Biochemist: The site on this Rrf2 family transcriptional regulator, from unclassified Elusimicrobiota, mixes small, mostly nonpolar residues with long, positively charged ones. How does a nanobody accommodate both?

The target: MQSILRISDAAAIALHTADYLAGEKKPLSSAMEIAKALDVSYNHLSKVLQTLTRAGLVLPSRGPKGGFALSPAGRKASVRAFISAVDGPPAMKACLLSHKVCKHRDCMFGNFLAETNKRFEAVLNGKISEFSKRK

The starting nanobody, numbered sequentially rather than by an antibody scheme: EVQLVESGGGVVQPGGSLRLSCAASGFSIEKYGMSWVRQAPGKGPEWVSSIIGASGEIYYADSVKGRFTISRDNSKNTLYLQMNSLRPEDTALYYCAREPYDILEGKGKSSQGTLVTVSS

The two are predicted to dock like this:
Amino acid sequence: MQSILRISDAAAIALHTADYLAGEKKPLSSAMEIAKALDVSYNHLSKVLQTLTRAGLVLPSRGPKGGFALSPAGRKASVRAFISAVDGPPAMKACLLSHKVCKHRDCMFGNFLAETNKRFEAVLNGKISEFSKRK
Amino acid sequence: EVQLVESGGGVVQPGGSLRLSCAASGFSIEKYGMSWVRQAPGKGPEWVSSIIGASGEIYYADSVKGRFTISRDNSKNTLYLQMNSLRPEDTALYYCAREPYDILEGKGKSSQGTLVTVSS
Repeated sequence: MQSILRISDAAAIALHTADYLAGEKKPLSSAMEIAKALDVSYNHLSKVLQTLTRAGLVLPSRGPKGGFALSPAGRKASVRAFISAVDGPPAMKACLLSHKVCKHRDCMFGNFLAETNKRFEAVLNGKISEFSKRK
Repeated sequence: EVQLVESGGGVVQPGGSLRLSCAASGFSIEKYGMSWVRQAPGKGPEWVSSIIGASGEIYYADSVKGRFTISRDNSKNTLYLQMNSLRPEDTALYYCAREPYDILEGKGKSSQGTLVTVSS
């Protein structure tokens, strides 16, 4: 099913992982604990965690009681940072069709796309840690 | 072999400025998160600033925000930290790090750091 927003499954997992880690009180959470909490496959989550770790958003800790936490930068990071780490920069279009093919003076959607893009931009600039505090 | 070599430290008076450099080899800094971490005498490591991989977004510890600026030059594979309005509490050994790093144990094997001393 195509969503009105083009956010991959991996990016959605990244955002929920960040939210989980930001709200969690214990210092570390295992990949298995996170996978169970988010109801996602361990293998898919592990790949997302690896990507977030390489970006500097998540820090691993070694050992038998190892796990993951948000990095200091990750605790300050925006929604955009997490999406970008997994999918690259989010794209927002001003027109659903190319201007080269649309012959109308007024967009069929009016200003809906511009207003929606403005609100989405505000969401992208939001911090995960501030959102998680509202729980 | 991955190497990070810091330079640019020294002794400055309060209110002074320094620019630290971190020359990287063995990997492309644009592909990884990169951070500055410092360790004051007798204290554990303290995170200073990061550039997030992929997004390029920049974050600072509250204690340095507004005074320090992290940057990188991908063509020179070099990370920088411009430190302005330096205070005595900024005195520390400064390290650059490729993510991931262990904040409690410091950074990679070959990092010696560069010493910044702020005193009148």

Structural biologist: All structures here, and the binding outcomes drawn from them, are computed rather than measured. Each step modifies the parent, the best design so far.

Biochemist: Is S50R/Y101R an upgrade or a downgrade for binding?

Structural biologist: A large predicted downgrade. Binder S50 only grazes target A73, and binder Y101 grazes target L59 and P72. The variant cannot be placed reliably, perhaps because long, charged arginines suit those nonpolar neighbors poorly.

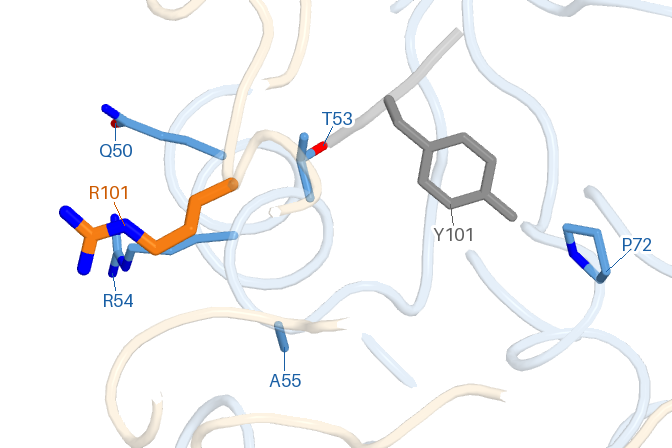
Y101R on the parent's pose near target T53, R54 and P72, with the old side chain gray, the new orange and target residues blue. Each close-up shows one of several predicted models, with close polar atoms joined by dashes; the text counts only contacts that most of the models share.

Biochemist: Any binding penalty from I52Y/E105R?

Structural biologist: Yes, a heavy predicted penalty. Binder I52 rests against target A55 and L57, while binder E105 skims target R62. With no dependable model of the variant, I can only infer crowding by tyrosine or repulsion between arginines.

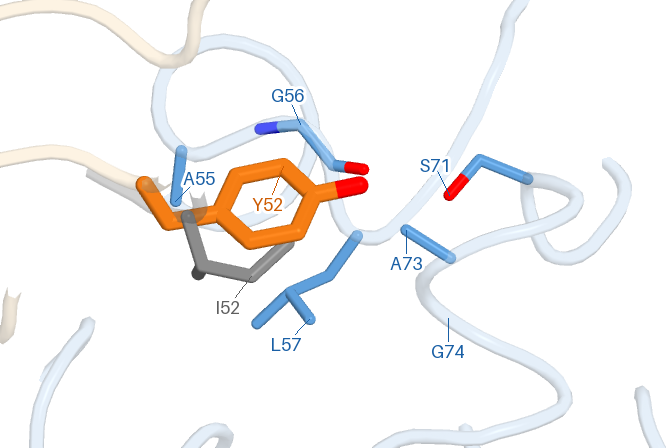
I52Y on the parent's pose, with target A55, G56 and L57.

Biochemist: Is G33R/E57K expected to keep, gain or lose binding?

Structural biologist: Likely to lose a great deal. Binder G33 shares a backbone hydrogen bond with target R54; binder E57 hydrogen-bonds to target S78 and contacts A81. The variant's placement is uncertain. Arginine may obstruct the backbone approach, and lysine cannot accept a hydrogen bond as glutamate's side chain does.

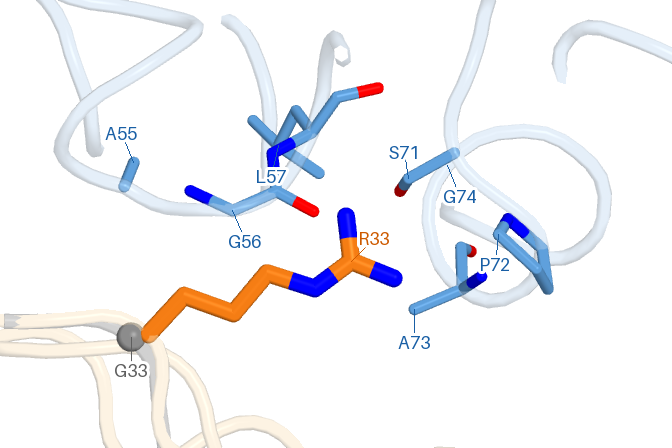
G33R on the parent's pose, with target A55, G56 and L57.

Biochemist: Would G33E/Y59I help or hurt the interaction?

Structural biologist: Hurt badly, by prediction. Binder Y59 lies across target A73, K76 and A77 and hydrogen-bonds to the S78 backbone. Isoleucine lacks both ring and hydroxyl, and glutamate adds bulk at binder position 33. Either could explain why no convincing complex emerges.

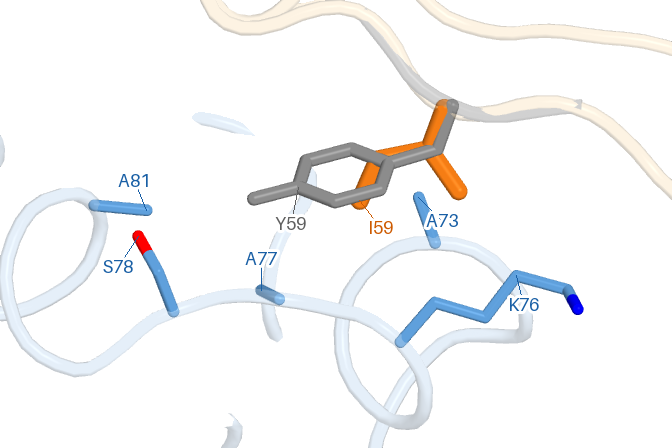
Y59I on the parent's pose, with target A73, K76, A77 and S78.

Biochemist: Judge K31E/G53A: does binding drop?

Structural biologist: No, predicted binding climbs, and this becomes the parent. Binder A53 keeps glycine's backbone hydrogen bond with target A55 and now also packs against it. Binder A54 gains contact with target S84. Binder E31, like the lysine, only brushes target R54, though its charge should suit arginine better. Either substitution could be responsible.

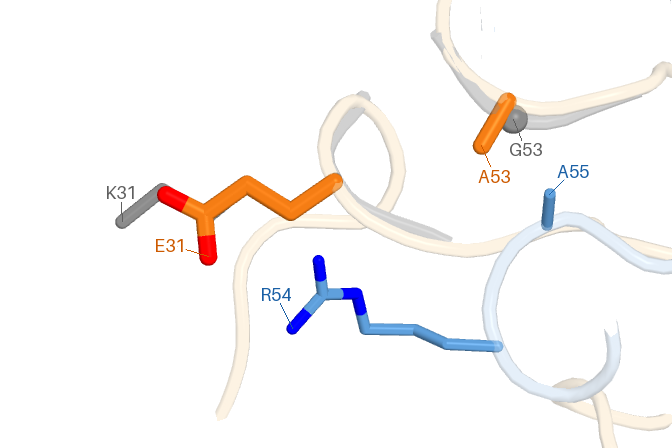
G53A and K31E, with target R54 and A55.

Biochemist: Is I52T/Y59A an upgrade or a downgrade?

Structural biologist: A steep computed downgrade. Binder I52 covers target A55, G56 and L57 in this parent, and threonine offers less nonpolar surface. Alanine removes the ring and hydroxyl of binder Y59. Lost packing is plausible, although the variant has no trustworthy pose.

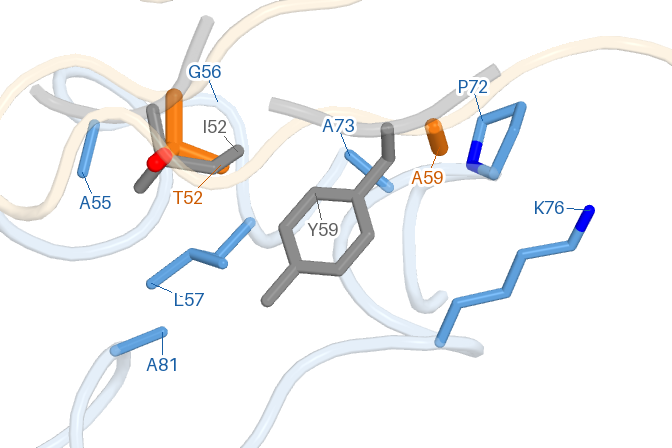
Y59A and I52T, with target A55, L57, A73 and K76.

Biochemist: Any penalty from Y32R/D102R?

Structural biologist: Yes, a predicted penalty. Binder R32 lies against target R54 as tyrosine did, but pairs like charges. Binder D102 skims target P60 and R62, whereas its replacement finds no lasting contact. The added positive charge may outweigh a new hydrogen bond from binder E105 to target S61.

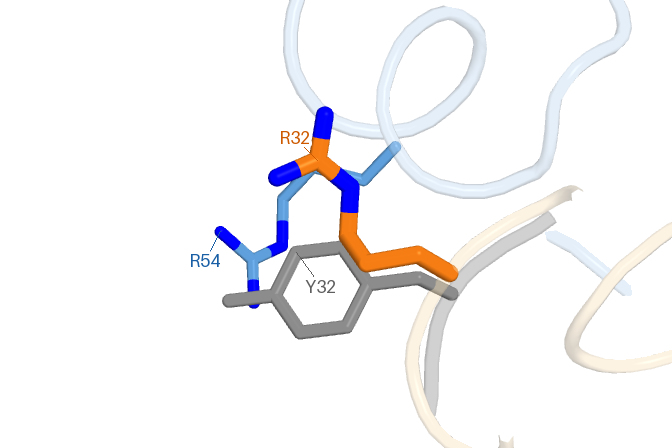
Y32R, with target R54.

Biochemist: Should A53W/S55G keep, gain or lose binding?

Structural biologist: It is expected to lose binding. Binder W53 still contacts target A55, but the backbone hydrogen bond disappears, perhaps displaced by the bulky ring. Binder G55 also gives up serine's packing against target A81, so the blame cannot be assigned.

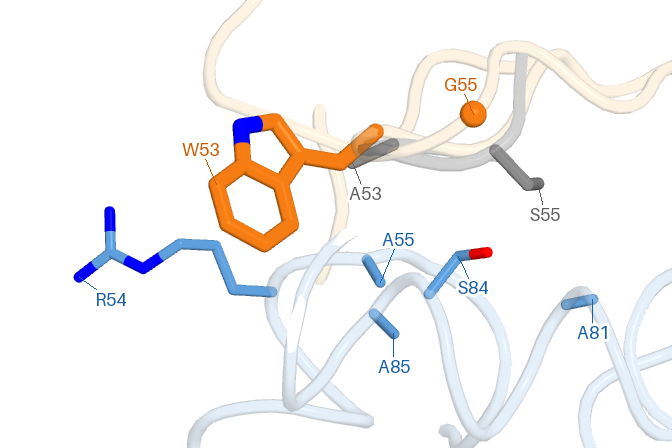
A53W and S55G, with target A55, A81 and S84.

Biochemist: Would S55T/Y59E help or hurt?

Structural biologist: Hurt severely, the prediction says. Binder S55 contacts target A81 in the parent, but the variant's contacts are unresolved. Glutamate at binder position 59 might attract target K76, yet probably cannot replace tyrosine's broad packing.

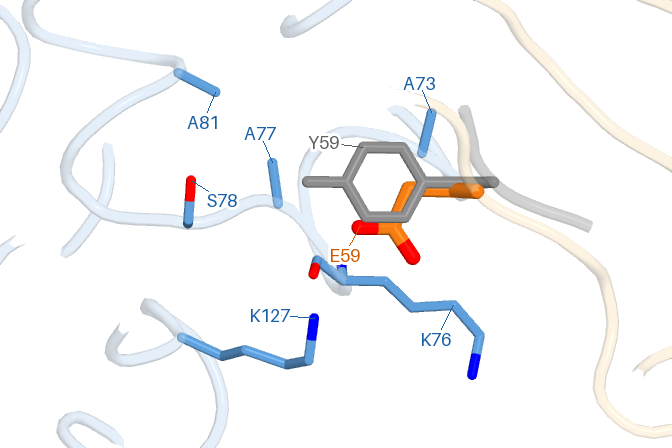
Y59E, with target A73, K76, A77 and S78.

Biochemist: Judge A54G/I103P: does binding drop?

Structural biologist: No, modelled binding climbs, and both substitutions carry forward. Binder G54 retains only a trace of alanine's contact with target S84, and binder P103 loses isoleucine's packing against target L59. Those losses don't explain the gain. A backbone hydrogen bond does appear between binder E31 and target R54, possibly through altered loop shape.

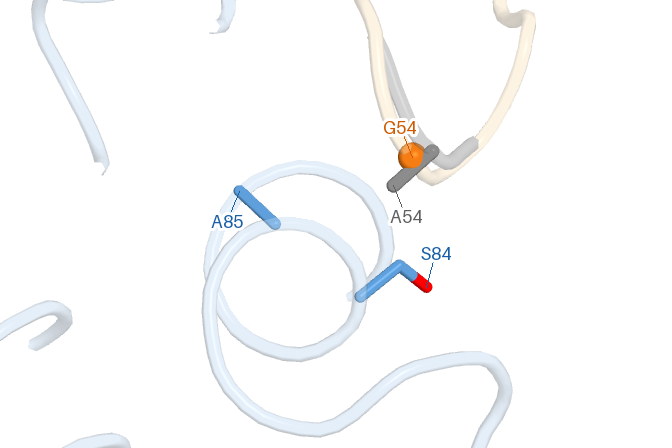
A54G, with target S84 and A85.

Biochemist: Is Y32K/Y101P an upgrade or a downgrade?

Structural biologist: A predicted downgrade. Binder K32 replaces tyrosine's packing against target R54 with a nearby positive charge, and binder E31 loses its hydrogen bond. Binder position 101 stays peripheral, near target L59. Repulsion may outweigh the new packing of binder S55 against target A81 and binder P100 against target G56 and L59.

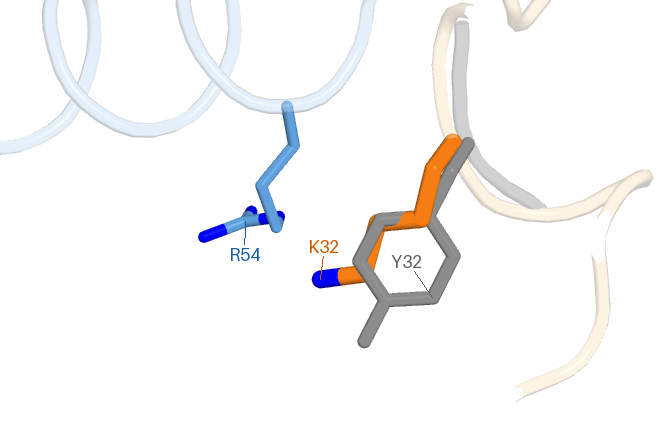
Y32K, with target R54.

Biochemist: Any penalty from Y32K/S55T?

Structural biologist: Yes, a large one is predicted. Binder K32 scarcely reaches target R54, and binder E31 again loses its hydrogen bond. Binder T55 settles against target S84 and P89, where serine only brushed A81 and S84, but that apparently cannot compensate.

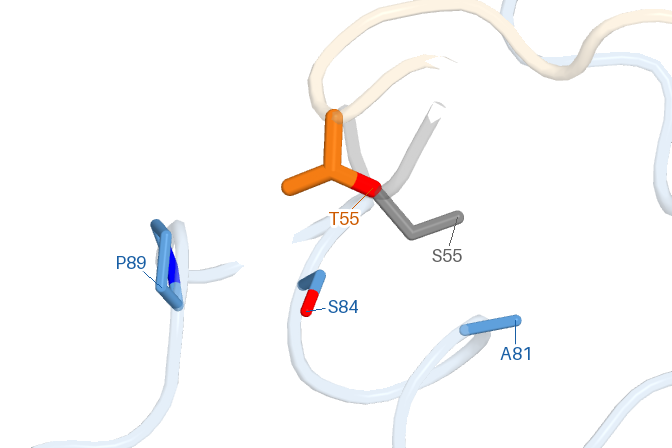
S55T, with target A81, S84 and P89.

Biochemist: Is Y32D/Y59F expected to keep, gain or lose binding?

Structural biologist: Likely to lose heavily. Aspartate complements the charge of target R54 but removes the ring beside it. Phenylalanine keeps a ring but lacks the hydroxyl that reaches the target's S78 backbone. No reliable pose emerges, and either loss could matter.

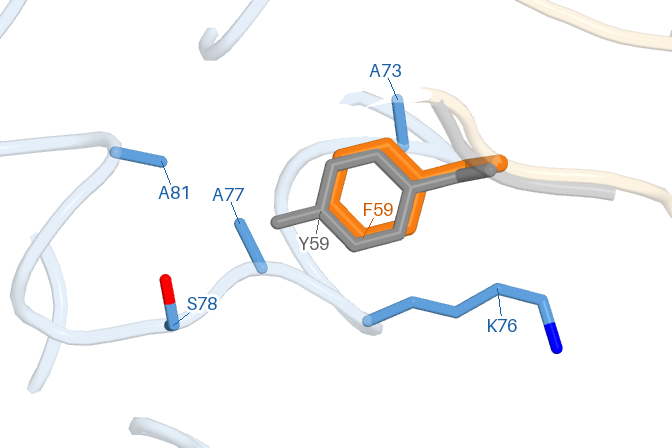
Y59F, with target A73, K76, A77 and S78.

Biochemist: Would S50T/S55G help or hurt?

Structural biologist: Help, by prediction, making this the parent. Binder T50 packs against target A73, which serine only grazed, plausibly thanks to the extra methyl. Binder position 55 stays marginal, now brushing target S84 and P89. Binder E31 loses its hydrogen bond, so that bond seems dispensable. S55G also appears in the unfavorable pair with A53W, so its own contribution is unclear.

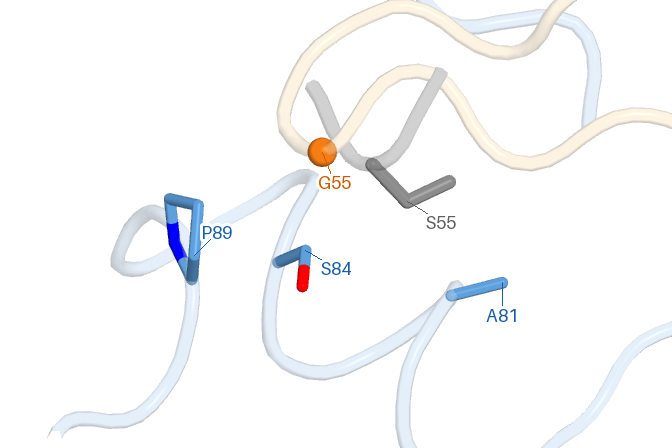
S55G, with target A81, S84 and P89.

Biochemist: Judge G33L/I52K: does binding drop?

Structural biologist: Yes, predicted binding drops sharply. The variant cannot be positioned with confidence. Leucine may obstruct the backbone hydrogen bond to target R54, while lysine brings charge where isoleucine covered target A55, G56 and L57.

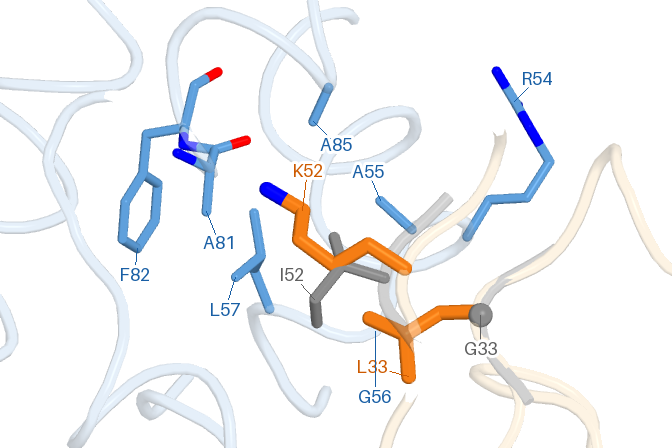
I52K and G33L on the parent's pose, with target R54, A55, G56 and L57.

Biochemist: Which design ranks highest overall?

Structural biologist: K31E/S50T/G53A/A54G/S55G/I103P, with a confidently modelled interface and predicted binding far better than the start's.

Its sequence: EVQLVESGGGVVQPGGSLRLSCAASGFSIEEYGMSWVRQAPGKGPEWVSTIIAGGGEIYYADSVKGRFTISRDNSKNTLYLQMNSLRPEDTALYYCAREPYDPLEGKGKSSQGTLVTVSS

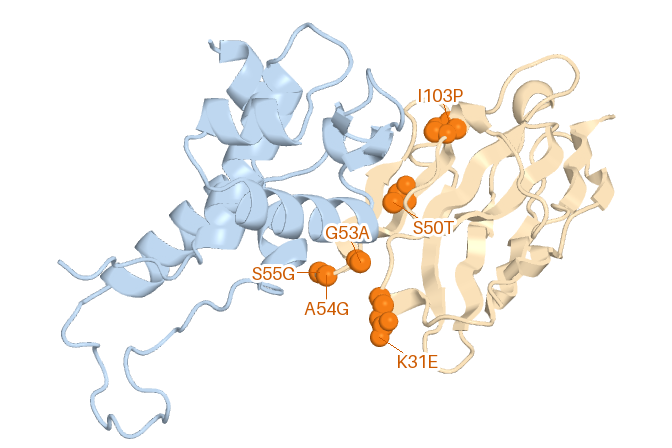
The whole final complex, target pale blue and binder pale orange, with side chains that differ from the start as orange spheres.

Biochemist: What does this target want from a binder?

Structural biologist: The predictions favor small residues where the backbones meet: binder G33 at target R54, and binder A53 at target A55. They favor compact packing groups nearby, with binder I52 over target A55 to L57 and binder T50 against target A73. Tyrosine suits binder position 32, against target R54, and position 59, which spans target A73, K76, A77 and A81 and hydrogen-bonds to S78.

Binder E57 packs against target R80 and A81. Further support comes from positions never varied: binder W47 against target P72, A73 and K76, binder D62 in a salt bridge with target K76, and binder E99 and P100 around target T53, G56 and P60.

The predictions disfavor bulk at binder positions 33 and 53, replacing I52 or either of those tyrosines, and adding positive charge near the target's arginines. Because the substitutions come in pairs, each single-position preference remains an inference.